Student: The target is a Tox-PL-2 domain-containing protein from Cyanobacteriota, possibly just one domain of it: MIPISIEQIYKLKEIIAKYKNLECVECAQAIQDYLVSQRISGKRLKLYTGSGIGRDSYIYDESVSGDAISINGRHQGIMIIIDGVEMIFDNHHPDGVTRNQWLANLLFYNKLYNGQQFQITEEAF

The starting binder is a nanobody: QLQLVESGGGLVQAGGSMRLSCAASRNIADDDMGWHRQAPGKQRELVAKIDRYGTTEADSVKGRFTISRDNTKNTVYLQMNSLKVEDTAVYYCAAYSDYYKKLYWGQGTQVTVSS

Modelled complex:
């Protein structure tokens, strides 16, 4: 297993900077493609609110503006281990954020008001 | 844009009462309004909500806390009675606008319940 270098982390930041809000899938794919090319292992995390329509199709990130970061109930990020810590990179976090903080910051209506949690799918690469 | 400003927090002894206010910068009659709290090291949790269908309180505060709204003042209140040490947290006002598809938060007000 090859640990990620400081230079490679800066490259991730450059890659992520190319992507806008609502482009999480394209961003996640670009991050994964780069990491695979560098022989760095990780996971693609796929989040689902349980609904692709209605108010639960809107996902918000508490660390970003009040605008929705997803409108189809789905969001993705790339997880890699940095210094023993699970770090997530997505189109809104070019510097990365811990897995626990990423999940705590992501909200949808029924999470906020009825205690529902994301459905999570993890795909190793 | 919507600004929410909480007030009314502070130090209170267990068994006491306190009322929090959340002043909104626009009419909030059509928004789903809520109070949430976050104790140190814990995730933010729903305390109470008010929408067009009525109010709901979390089980942990049911019978002790009451959410209300005065639309003429664009203000939401949280009346907290029979306070316990475990109610100590930062309390946040939230507004969900279904029309704008936006979620707004206030800055929070500290409530500290001492034994």
């Amino acid at each position: 297993m090859i640990p990620i270098s400081i230079e490679q982390i800066y490259k991730l930041k450059e890659i992520i900077a190319k992507y806008k809000n609502l482009e999480c899938v394209e961003c996640a794919q670009a991050i994964q493609d780069y990491l695979v090319s560098q022989r760095i292992s990780g996971k693609r995390l796929k989040l689902y609110t349980g609904s692709g329509i209605g108010r639960d199709s809107y996902i918000y990130d508490e660390s970003v503006s009040g605008d929705a970061i997803s409108i189809n109930g789905r969001h993705q990020g790339i997880m890699i281990i940095i210094d023993g810590v699970e770090m997530i990179f997505d189109n809104h976090h070019p510097d990365g954020v811990t897995r626990n903080q990423w999940l705590a910051n992501l909200l949808f209506y029924n999470k906020l008001y009825n205690g529902q949690q994301f459905q999570i799918t993890e795909e190793a690469f | 844009q919507l600004q929410l400003v909480e007030s009314g927090g502070g130090l209170v002894q267990a068994g006491g009462s306190m009322r929090l206010s959340c002043a909104a910068s626009r009419n909030i009659a059509d928004d789903d309004m809520g109070w949430h709290r976050q104790a140190p090291g814990k995730q933010r949790e729903l305390v109470a909500k008010i929408d067009r269908y009525g109010t709901t309180e979390a089980d942990s505060v049911k019978g002790r806390f009451t959410i209300s709204r005065d639309n003429t003042k664009n203000t939401v209140y949280l009346q907290m009675n029979s306070l316990k040490v475990e109610d100590t947290a930062v309390y946040y006002c939230a507004a969900y606008s279904d029309y704008y598809k936006k979620l707004y938060w206030g800055q929070g007000t500290q409530v500290t319940v001492s034994s």

Where does it sit?

Tutor: On a site combining the target's helical R55, Y109, L112 and Y113 with loop residues including Y58, Y60, E62, D67 and L107. All structures and binding changes here are computational predictions, not observations. Numbering runs sequentially along each chain, without an antibody scheme.

Student: What does D98Q/L103Y do in the binder's CDR3?

Tutor: It gives a large predicted loss. L103 lies against the target's Y60, L107 and L112, while D98 grazes target R55; the mutant cannot be placed reliably. Tyrosine may be too bulky for that hydrophobic patch, but neither substitution is tested alone.

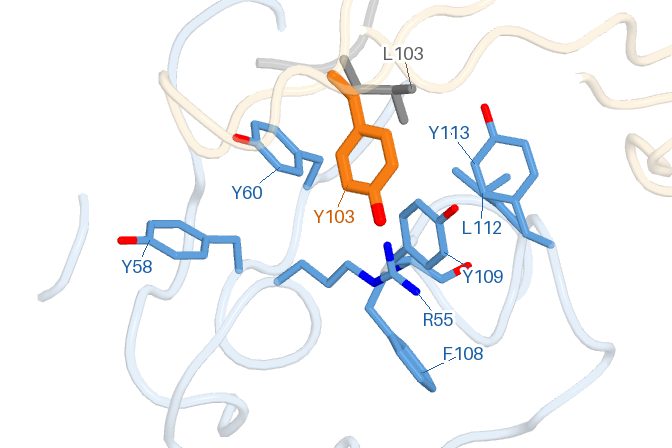
L103Y is shown near target Y60, Y109 and L112, with the old side chain gray, the new one orange and target residues blue. Each close-up shows one of several predicted models, with close polar atoms joined by dashes; the text follows the consensus of the predictions, so the two can differ.

Student: And G34Y, in CDR1?

Tutor: The predicted loss is large. G34 only brushes the target's Y113, and no dependable complex emerges with tyrosine. Glycine has no side chain, so there may be little room for a ring.

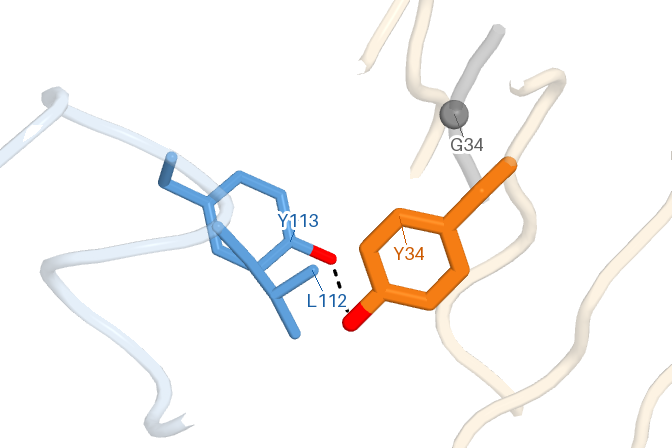
G34Y is shown with target L112 and Y113.

Student: How does Y96R fare in CDR3?

Tutor: It brings a large predicted loss. Y96 rests against the target's R55, Y60 and Y109, whereas the mutant's placement is uncertain. A positive charge plausibly suits neither partial burial among those rings nor the nearby arginine.

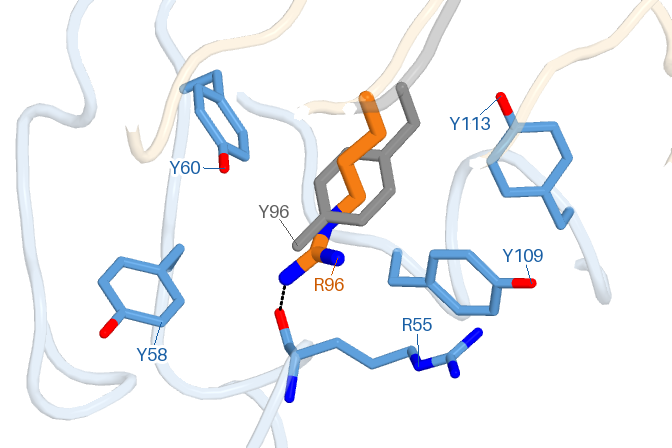
Y96R is shown with target R55, Y60 and Y109.

Student: What about D30G, in CDR1?

Tutor: Predicted binding is essentially unchanged. Neither residue keeps contact with the target, so this acid seems dispensable. The substitution is not kept.

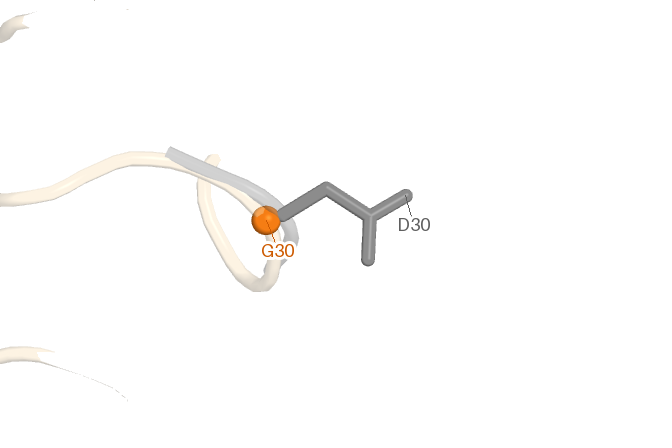
D30G is shown, with no target residue close enough to draw.

Student: And Y53D/Y99S, across CDR2 and CDR3?

Tutor: The prediction stays about level. Neither position engages the target steadily before or after, suggesting that these rings contribute little. The starting sequence remains the working design.

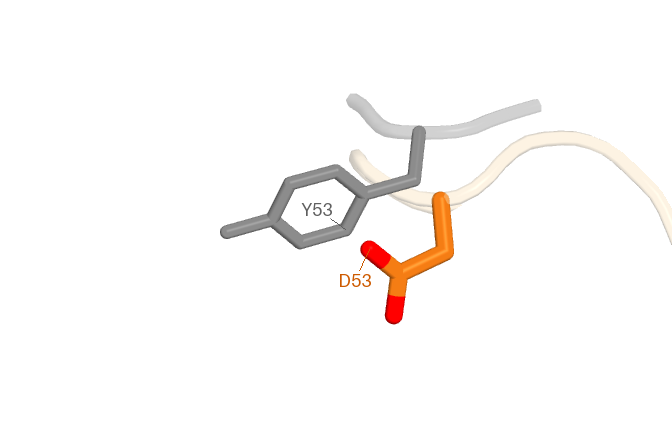
Y53D is shown without any target residue in range.

Student: What happens with Y96D/D98N?

Tutor: A large loss is predicted. The binder gives up the ring that meets target R55, Y60 and Y109, plus the acid skimming R55, and has no trustworthy placement. A short, charged aspartate probably replaces that ring poorly, though D98N may contribute.

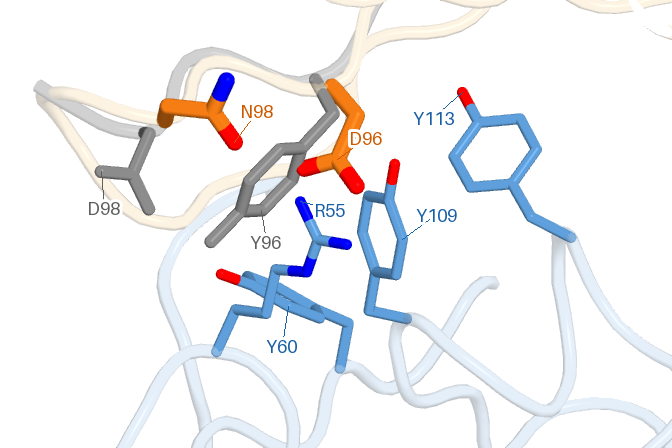
Y96D/D98N is laid onto the earlier design's pose, with target R55, Y60, Y109 and Y113.

Student: What does D31Y do in CDR1?

Tutor: It yields a large predicted gain and becomes the working design. Neither residue touches the target steadily, so local contacts don't explain it. Elsewhere, binder L103 gains a backbone hydrogen bond with target G66, binder Y104 settles against that glycine, and binder K102 against target D67. Binder D32 loses its salt bridge to target R55 and its contacts with Y109. The binder may be sitting a little differently.

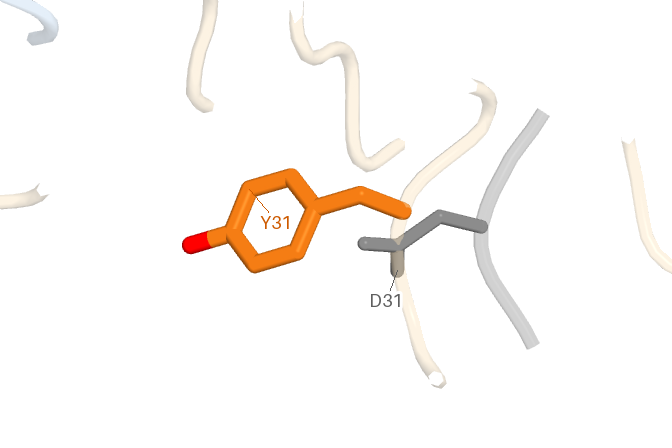
D31Y is shown, with no target residue near enough to include.

Student: How about K101D, in CDR3?

Tutor: That is a large predicted loss. K101 leans on the target's Y58, and with aspartate the complex is uncertain. Shortening the side chain and reversing its charge may disturb how this version of the loop sits.

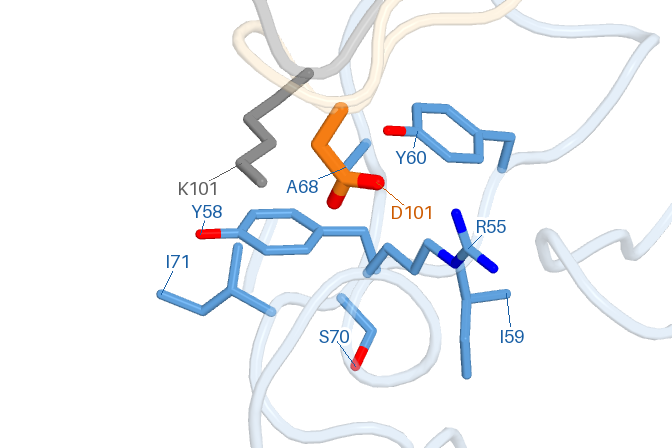
K101D is laid onto the earlier design's pose, with target Y58, Y60, A68 and I71.

Student: And K101M?

Tutor: Again the predicted loss is large. Methionine keeps lysine's contact with target Y58, and binder D98 even gains a salt bridge to target R55. The contacts don't account for the result.

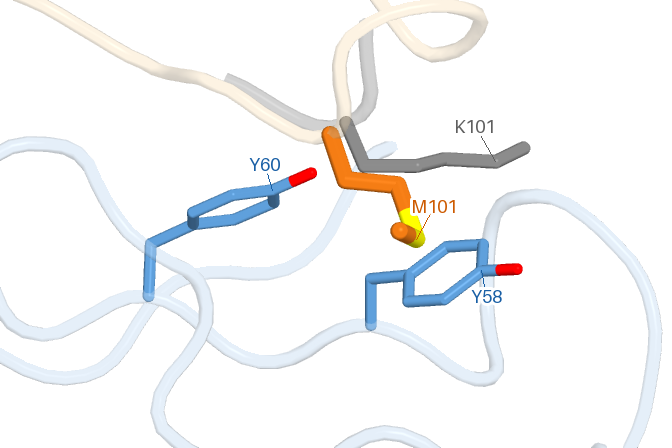
K101M is shown with target Y58 and Y60.

Student: What comes of K101A/L103F?

Tutor: A large predicted loss, with no reliable placement. Alanine removes most of the side chain that meets target Y58. Phenylalanine puts a rigid ring where leucine fits against target Y60, L107 and L112 and bonds through its backbone to G66. Either substitution could be responsible.

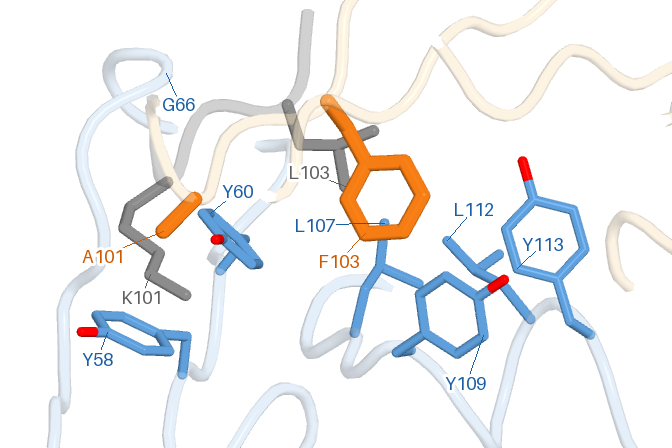
K101A/L103F is shown with target Y58, Y60, G66, L107 and L112.

Student: What about K49W, in CDR2?

Tutor: This mutant shows a large predicted loss. K49 lies along the target's Y113, and tryptophan leaves the binding arrangement unresolved. A slender, flexible chain with a polar tip may fit where a broad ring cannot.

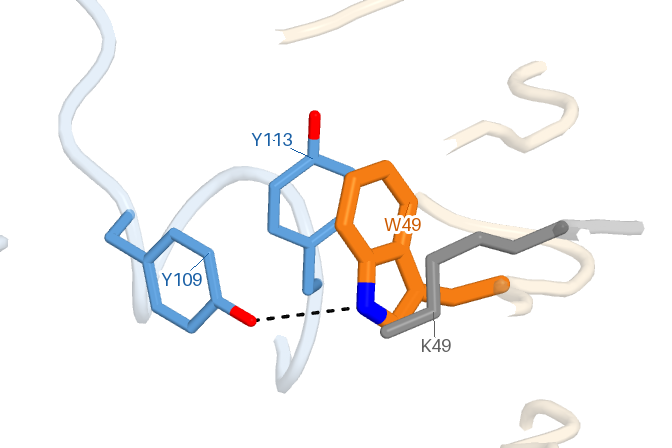
K49W is shown with target Y109 and Y113.

Student: And K101L?

Tutor: It too carries a large predicted loss. Like methionine, leucine retains the target Y58 contact while binder D98 pairs with target R55. The cause is unclear, but hydrophobic contact at 101 apparently isn't enough.

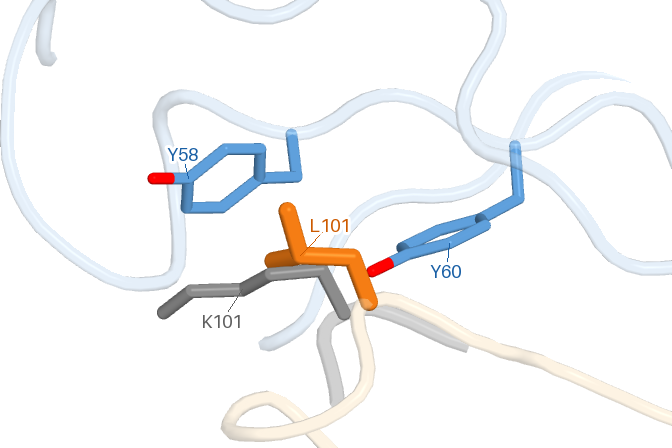
K101L is shown with target Y58 and Y60.

Student: How does Y96L fare?

Tutor: It gives a predicted gain and joins D31Y in the working design. Leucine keeps tyrosine's contacts with target Y60 and Y109 and adds Y113. Binder D98 gains a salt bridge to target R55, and binder K101 a backbone hydrogen bond with target A68, though binder K102 loses its packing against target D67. A compact nonpolar side chain seems to nestle among these rings better than tyrosine or a charged one.

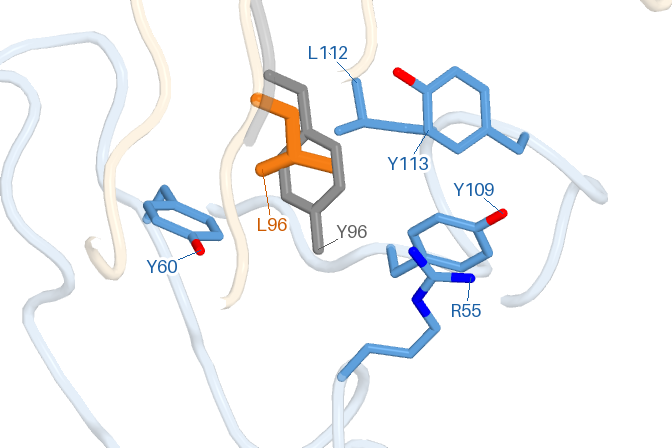
Y96L is shown with target Y60, Y109 and Y113.

Student: What does D51T/K101D do, across CDR2 and CDR3?

Tutor: The result is a large predicted loss. Position 51 has no lasting contact either way. D101 keeps lysine's contacts with target Y58 and A68 but loses I71. Binder Y100 gains contact with target R55 and Y58, and binder Q43 with target A104, while binder D98 lets go of R55 and binder L103 of target L107. Losing the R55 salt bridge while crowding acids into CDR3 may be costly, but D51T cannot be excluded.

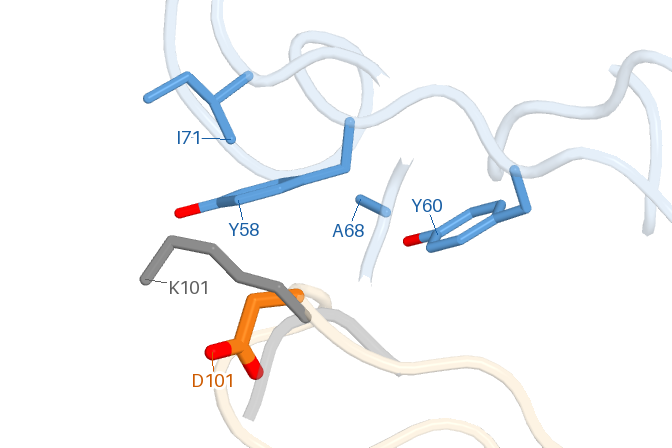
K101D is shown with target Y58, Y60, A68 and I71.

Student: And D98V/K101D?

Tutor: A gain is predicted, and both substitutions enter the working design. V98 gives up aspartate's contacts with target R55 and Y58, salt bridge included. D101 retains only the backbone bond to target A68, and binder L103 loses target L107. Meanwhile binder Y100 comes against target R55 and Y58 and makes a backbone hydrogen bond to Y60.

Y100 also engages in D51T/K101D, so that alone is insufficient. Perhaps D101 is tolerated once the neighboring acid at 98 is gone, but neither substitution can take sole credit.

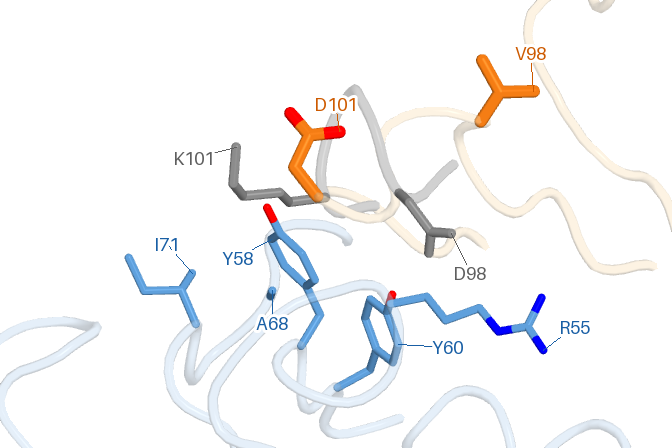
D98V/K101D is shown with target R55, Y58, Y60 and A68.

Student: What about K49L/Y99M?

Tutor: It produces a large predicted loss. K49 now hydrogen-bonds to target Y109 besides touching Y113, and Y99 just skims target Y58; the mutant has no convincing placement. Leucine's side chain cannot form that bond, which may matter, although Y99M is not tested separately.

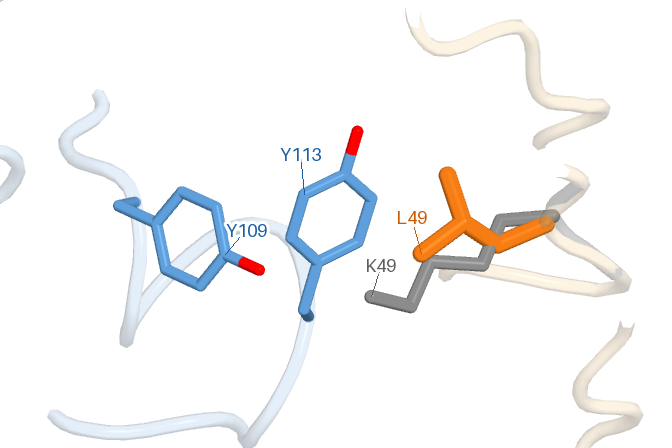
K49L is laid onto the earlier design's pose, with target Y109 and Y113.

Student: And Y100R/D101S, in CDR3?

Tutor: The prediction is a large loss. Y100 contacts target R55, Y58, Y60 and Y109, whereas arginine holds nothing steadily, possibly repelled by R55. S101 keeps the target A68 bond and adds Y58. Binder V98 moves against target R55, Y58 and Y109, and binder L103 loses target L112. Valine seems a poor stand-in for the ring, though the substitutions' effects are entangled.

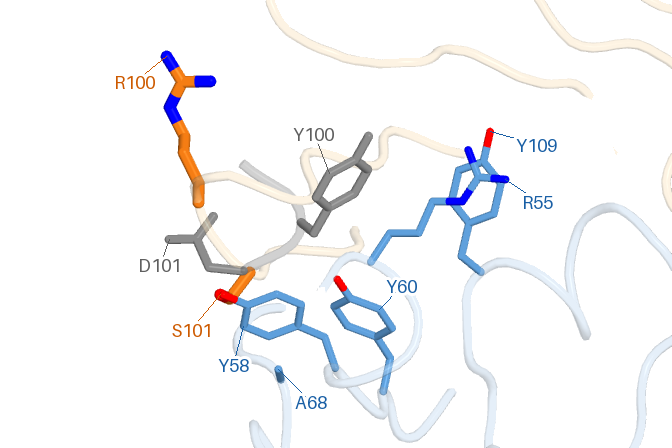
Y100R/D101S is shown with target R55, Y58, Y60, A68 and Y109.

Student: Which design comes out best overall?

Tutor: D31Y/Y96L/D98V/K101D, with a confidently modelled interface and a large predicted gain over the start: QLQLVESGGGLVQAGGSMRLSCAASRNIADYDMGWHRQAPGKQRELVAKIDRYGTTEADSVKGRFTISRDNTKNTVYLQMNSLKVEDTAVYYCAALSVYYDKLYWGQGTQVTVSS

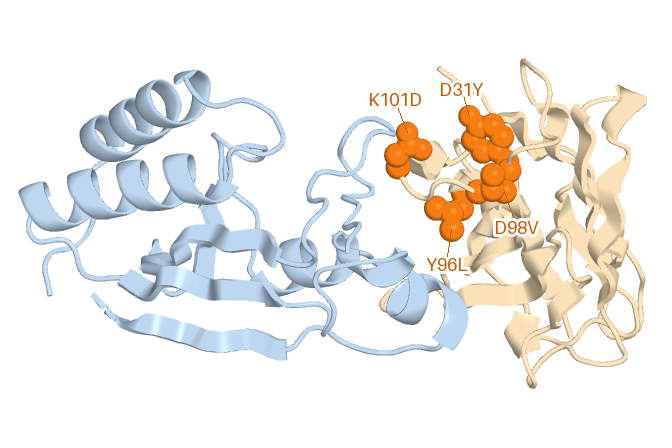
The final complex is shown with the target pale blue, the binder pale orange and the side chains that differ from the start as orange spheres.

Student: So what does this target want from a binder?

Tutor: The predictions favor well-fitted nonpolar and aromatic side chains on its tyrosine-rich face: binder L96 among target Y60, Y109 and Y113, binder L103 against target Y60 and L112, and binder Y100 against target R55, Y58 and Y109. The binder's framework H36, L46 and W105 extend that surface, though none is varied.

Around it, binder K49 hydrogen-bonds to target Y109, binder R44 and K102 form salt bridges with target E62 and D67 respectively, and the CDR3 backbone bonds to target G66 and A68. Tyrosine is favored at binder position 31 despite having no steady contact.

In the binder, the predictions argue against charge at 96, large rings at 34 or 49, and methionine or leucine at 101. Less certainly, since the evidence comes from paired substitutions, they discourage aromatics at 103, leucine at 49 and arginine at 100. Aspartate at 101 is favored only alongside V98, so those loop positions are best chosen together.